Engineer: The target is a DUF2891 domain-containing protein from Bdelloidea, possibly just one domain: MYRRFASLALSCVHREYPNKIAHVLVSDSDAQPPRQLTPAFYGCFDWHSAVHGHWLLARLARIDTTLAAECREALGKSFTKEKLLDEVKYISSDQRQTFERPYGLAWFLQLATELDEWAQEEKEITAEKRI

The starting nanobody is: QVQLQESGGGLVQAGGSLRLSCTTSGLTDSLLANSWFRQAPGEEREFVGAIFVVNGGTDYADSVKGRFTISRDNAKNTFYLQMNSLKTEDTAVYYCAALVLLGESFNVLRIYWGQGTQVTVSS

How does it sit?

Analyst: It has no reliable placement on the target. All structures and outcomes here are computed predictions, which real binding may not follow. Numbering runs sequentially along each chain, without an antibody scheme.

Engineer: Does the first step, Thr58→Asp in CDR2, affect binding?

Analyst: It doesn't appear to in the prediction. The pose is uncertain with either residue, so contacts offer no explanation. Thr58 stays.

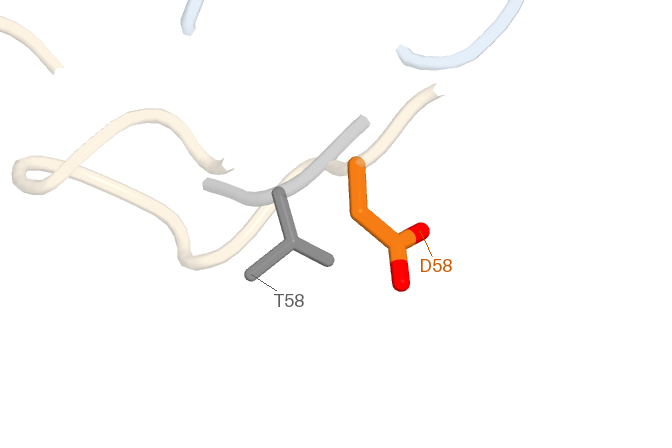
Thr58→Asp, with no target residue near enough to draw; close-ups show old side chains gray, new ones orange and target residues blue. These views use one predicted model apiece and draw its polar contacts as dashes; the text follows the consensus of the predictions, so the two can differ.

Engineer: How does Ser105→Gly in CDR3 alter the interaction?

Analyst: It is predicted to strengthen it. A definite pose emerges, with Gly105 grazing the target's Gly76 and Phe79. Losing the side chain may let the loop bend or approach more closely. This becomes the parent, the best design so far.

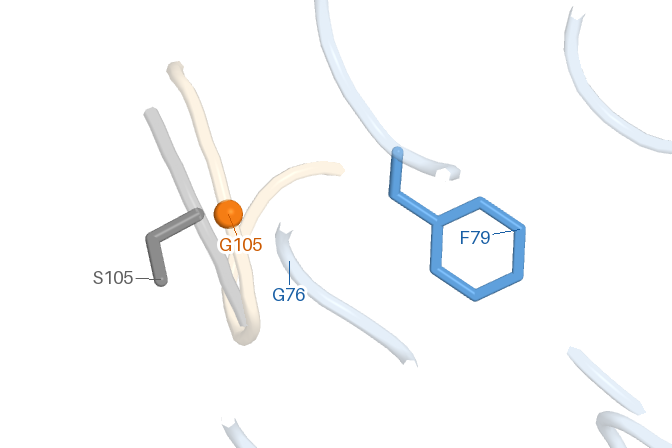
Ser105→Gly beside target Gly76 and Phe79.

Engineer: Should Ala50→Trp in CDR2 go into affinity maturation?

Analyst: It's optional; predicted binding is about the same. Alanine brushes target Leu105, whereas tryptophan lies against Leu105, Phe108 and Leu109. But the binder's Phe52 loses target Leu105 and its Val108 loses target Leu84, perhaps cancelling the gain. The parent stands.

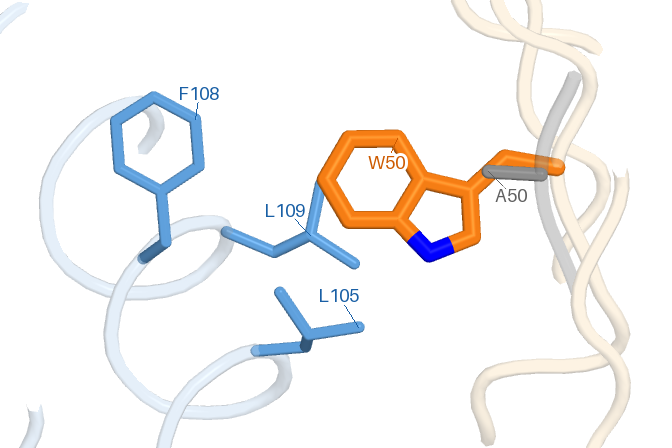
Ala50→Trp with target Leu105, Phe108 and Leu109.

Engineer: Should I worry about combining Asp59→Glu in CDR2 with Gly105→Ala and Phe106→Tyr in CDR3?

Analyst: Yes, binding is predicted to worsen. In the parent, Asp59 rests on target Pro102 and Leu105, Gly105 skims the surface, and Phe106 sits against target Arg72, Leu75, Leu115 and Trp118. Now the pose becomes uncertain. No single change can be blamed, and none is kept.

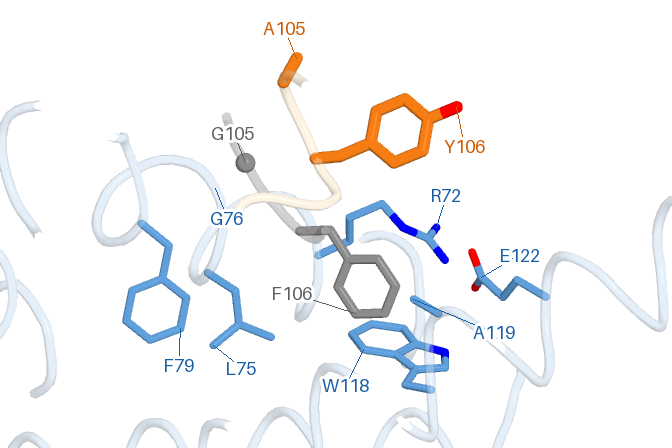
Phe106→Tyr and Gly105→Ala near target Arg72, Leu75, Gly76, Phe79 and Trp118.

Engineer: Tell me whether Phe52→Leu in CDR2 matters.

Analyst: Predicted binding hardly moves. Phenylalanine covers target Val88, Ile91, Ser92 and Leu105; leucine retains only Leu105. A smaller hydrophobic side chain apparently suffices, though Phe52 stays.

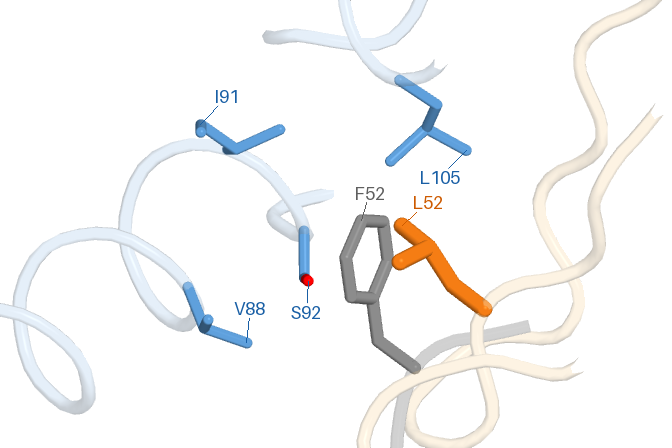
Phe52→Leu with target Val88, Ile91, Ser92 and Leu105.

Engineer: What does Gly57→Phe in CDR2 do?

Analyst: It leaves the modelled binding essentially unaltered. Glycine just reaches target Ser92, while the ring meets Ser92, Gln97 and Leu105. Binder Arg45 also gains a salt bridge to target Glu117. The contacts don't explain why this brings no benefit, and Gly57 remains.

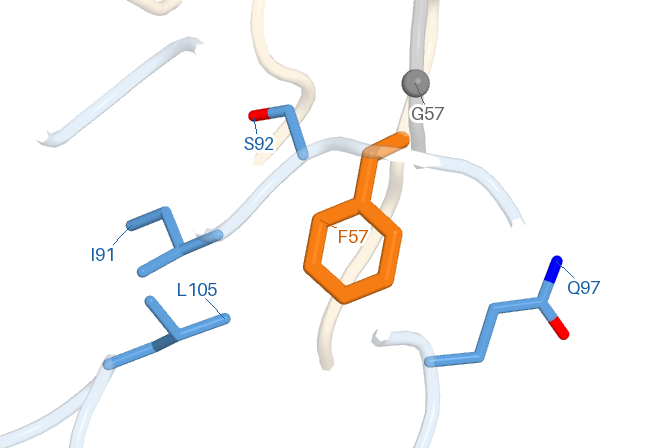
Gly57→Phe with target Ser92, Gln97 and Leu105.

Engineer: Are Gly57→Pro, Phe106→Tyr and, in CDR3, Ile111→Leu worth including together?

Analyst: They're optional, with similar binding expected. Proline sits more fully on target Ser92. Tyrosine keeps target Arg72 and Trp118, trading Leu75 and Leu115 for a hydrogen bond to Glu122. Leu111 adds target Ala112 and Asp116 to the existing Thr113 contact. Elsewhere, hydrogen bonds form but binder Leu99 leaves target Leu109. Gains and losses may balance, and the parent is unchanged.

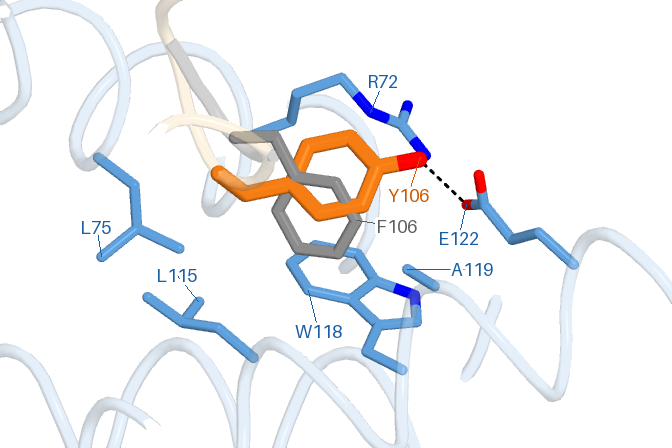
Phe106→Tyr with target Arg72, Leu75, Leu115, Trp118 and Glu122.

Engineer: Could Phe106→Gly wreck binding?

Analyst: The prediction says no; binding stays about level. Yet the ring's contacts all vanish, glycine makes no lasting replacement, and binder Val108 loses target Leu84. Phenylalanine may contribute less than its contacts suggest. The change isn't carried forward.

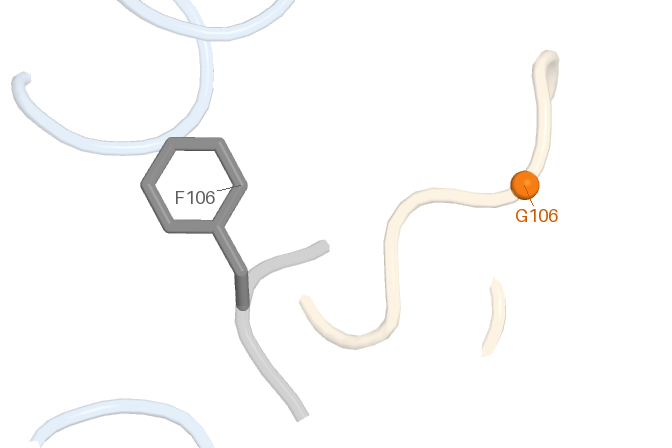
Phe106→Gly, with the old binder overlaid on the new pose and no target residue near enough to draw.

Engineer: Does Ala33→Ile in CDR1 make a difference?

Analyst: Yes, predicted binding improves greatly. Alanine has no stable contact, while isoleucine lightly touches target Leu105 and Phe108. Binder Asp62 gains a hydrogen bond to target Tyr103, and Ile111 reaches target Ala112, although binder Val108 loses target Leu84. Such light contact hardly explains the size of the gain; the branched hydrophobic side chain may settle the whole binder against this helix. This is the new parent.

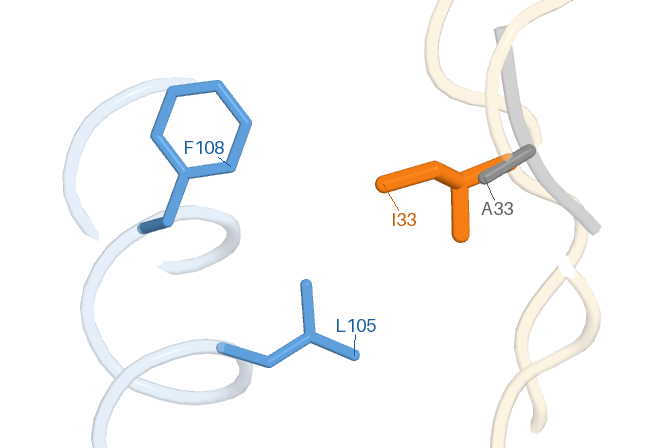
Ala33→Ile beside target Leu105 and Phe108.

Engineer: How does Leu99→Val in CDR3 change the interaction?

Analyst: It is expected to weaken it. Leucine presses against target Phe108 and Leu109, but valine only grazes Leu109. It is probably too short for this hydrophobic patch, and new contacts elsewhere don't compensate. Leu99 stays.

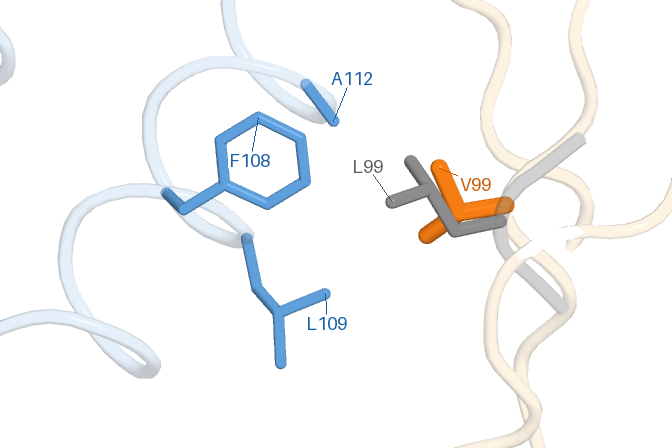
Leu99→Val with target Phe108, Leu109 and Ala112.

Engineer: Should Phe52→Asp go forward?

Analyst: No, it undermines predicted binding. Aspartate hydrogen-bonds to target Ser92 but gives up Val88, Ile91 and Leu105. Despite some new packing nearby, framework Phe37 loses target Leu109, and binder Asp59 loses its salt bridge to target Arg101. Since leucine was tolerated earlier, this largely nonpolar spot probably dislikes charge.

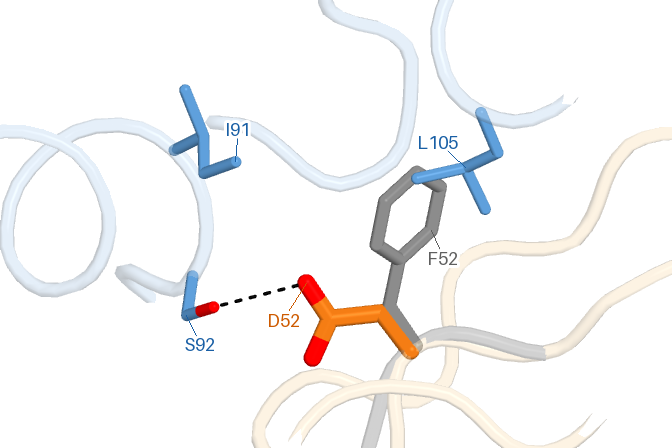
Phe52→Asp near target Ile91, Ser92 and Leu105, with the old binder overlaid on the new pose.

Engineer: Is Phe106→Leu a cause for concern?

Analyst: No, it is predicted to enhance binding. Leucine keeps target Arg72, Leu75 and Trp118, dropping Leu115. Binder Ile33 gains target Leu109 and framework Phe47 gains target Pro102, while binder Leu101 loses target Leu84. Given that glycine matched phenylalanine earlier, the ring may carry a fitting cost that leucine avoids while still packing. This becomes the parent.

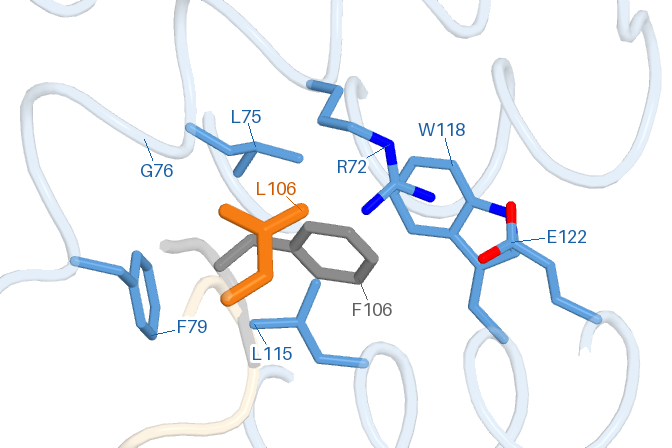
Phe106→Leu with target Arg72, Leu75, Leu115 and Trp118.

Engineer: Do Val54→Pro and Thr58→Ala in CDR2, plus Leu102→Asn in CDR3, affect binding?

Analyst: Together they improve it in the prediction. Proline rests on target Ser92, which valine only brushed. Ala58 makes a backbone hydrogen bond to target Arg101, where threonine had no lasting contact. Binder position 102 makes none before or after. Binder Asn55 shifts a hydrogen bond from the backbone of target Ser92 to that of Ile91. CDR2 may be better seated, but no one change can take the credit. All three enter the parent.

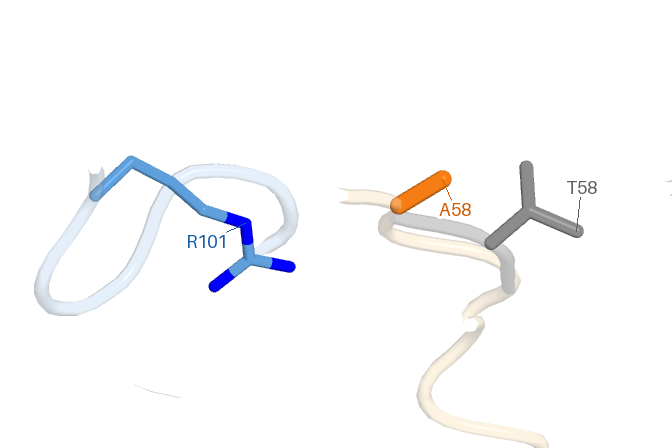
Thr58→Ala beside target Arg101.

Engineer: What is the effect of Gly103→Ile in CDR3?

Analyst: The modelled interaction is diminished. Glycine has no stable contact, and isoleucine gains a backbone hydrogen bond to target Lys81. However, binder Leu106 comes off target Arg72, Leu75 and Trp118. The loop may need glycine's flexibility to place that leucine, so Gly103 stays.

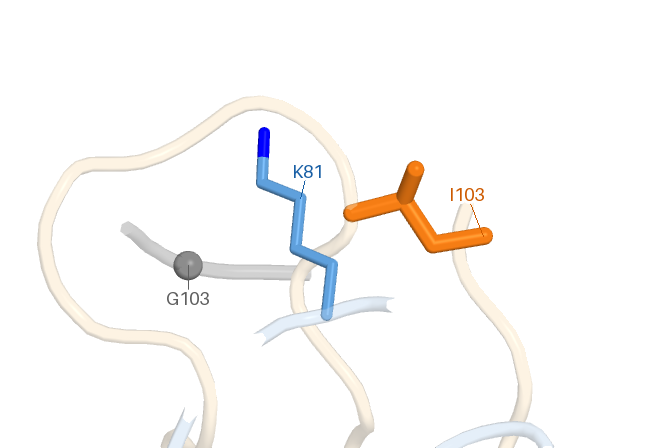
Gly103→Ile near target Lys81, with the old binder overlaid on the new pose.

Engineer: Does Leu106→Tyr belong in the design?

Analyst: No, weaker binding is expected. Tyrosine abandons target Arg72, Leu75 and Trp118 and merely skims Phe79. An earlier tyrosine, accompanied by other changes, did reach that patch, so rings can be accommodated, but leucine seems to fit more easily. Leu106 remains.

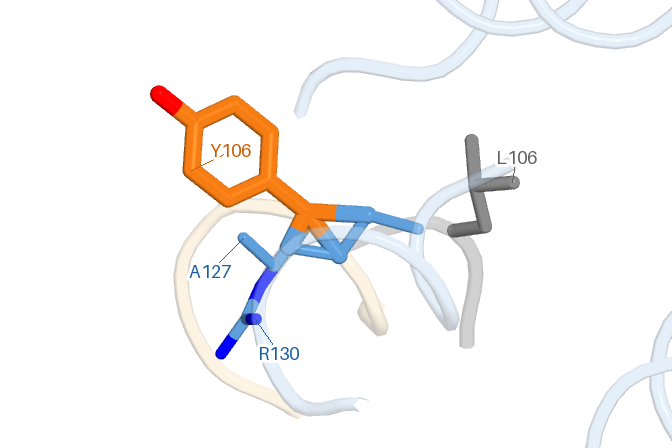
Leu106→Tyr near target Ala127 and Arg130, with the old binder overlaid on the new pose.

Engineer: Which design is best overall?

Analyst: The one carrying Ala33→Ile, Val54→Pro, Thr58→Ala, Leu102→Asn, Ser105→Gly and Phe106→Leu. It is predicted to bind far better than the start, with a confidently modelled interface: QVQLQESGGGLVQAGGSLRLSCTTSGLTDSLLINSWFRQAPGEEREFVGAIFVPNGGADYADSVKGRFTISRDNAKNTFYLQMNSLKTEDTAVYYCAALVLNGEGLNVLRIYWGQGTQVTVSS

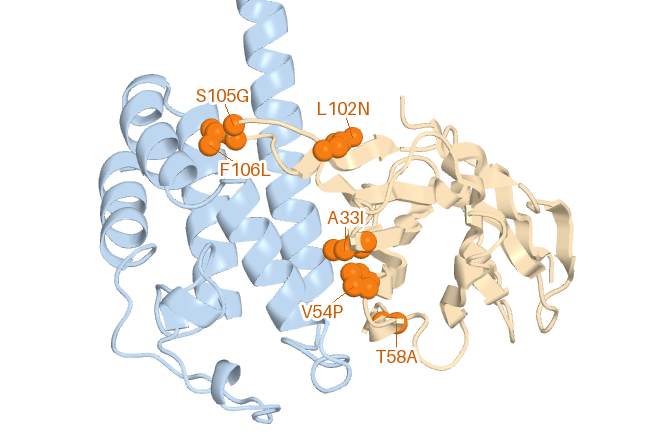
The final complex, with the target pale blue, the binder pale orange and changed side chains as orange spheres.

Engineer: So what does this target want?

Analyst: The predictions favor hydrophobic side chains against the helix bearing target Leu105, Phe108 and Leu109: isoleucine at binder position 33, leucine at 99, and phenylalanine or leucine at 52, supported by framework Phe37. In CDR3, they favor leucine at 106 against target Arg72, Leu75 and Trp118, with glycines at 103 and 105. At the polar edge, binder Asn55, Ala58, Asp59 and Asp62 supply hydrogen bonds to the stretch from target Ile91 to Tyr103.

They argue against a negative charge at binder position 52, a shorter side chain at 99, bulk at 103 and tyrosine in place of Leu106. Large rings at 50 or 57 add contact without any predicted gain.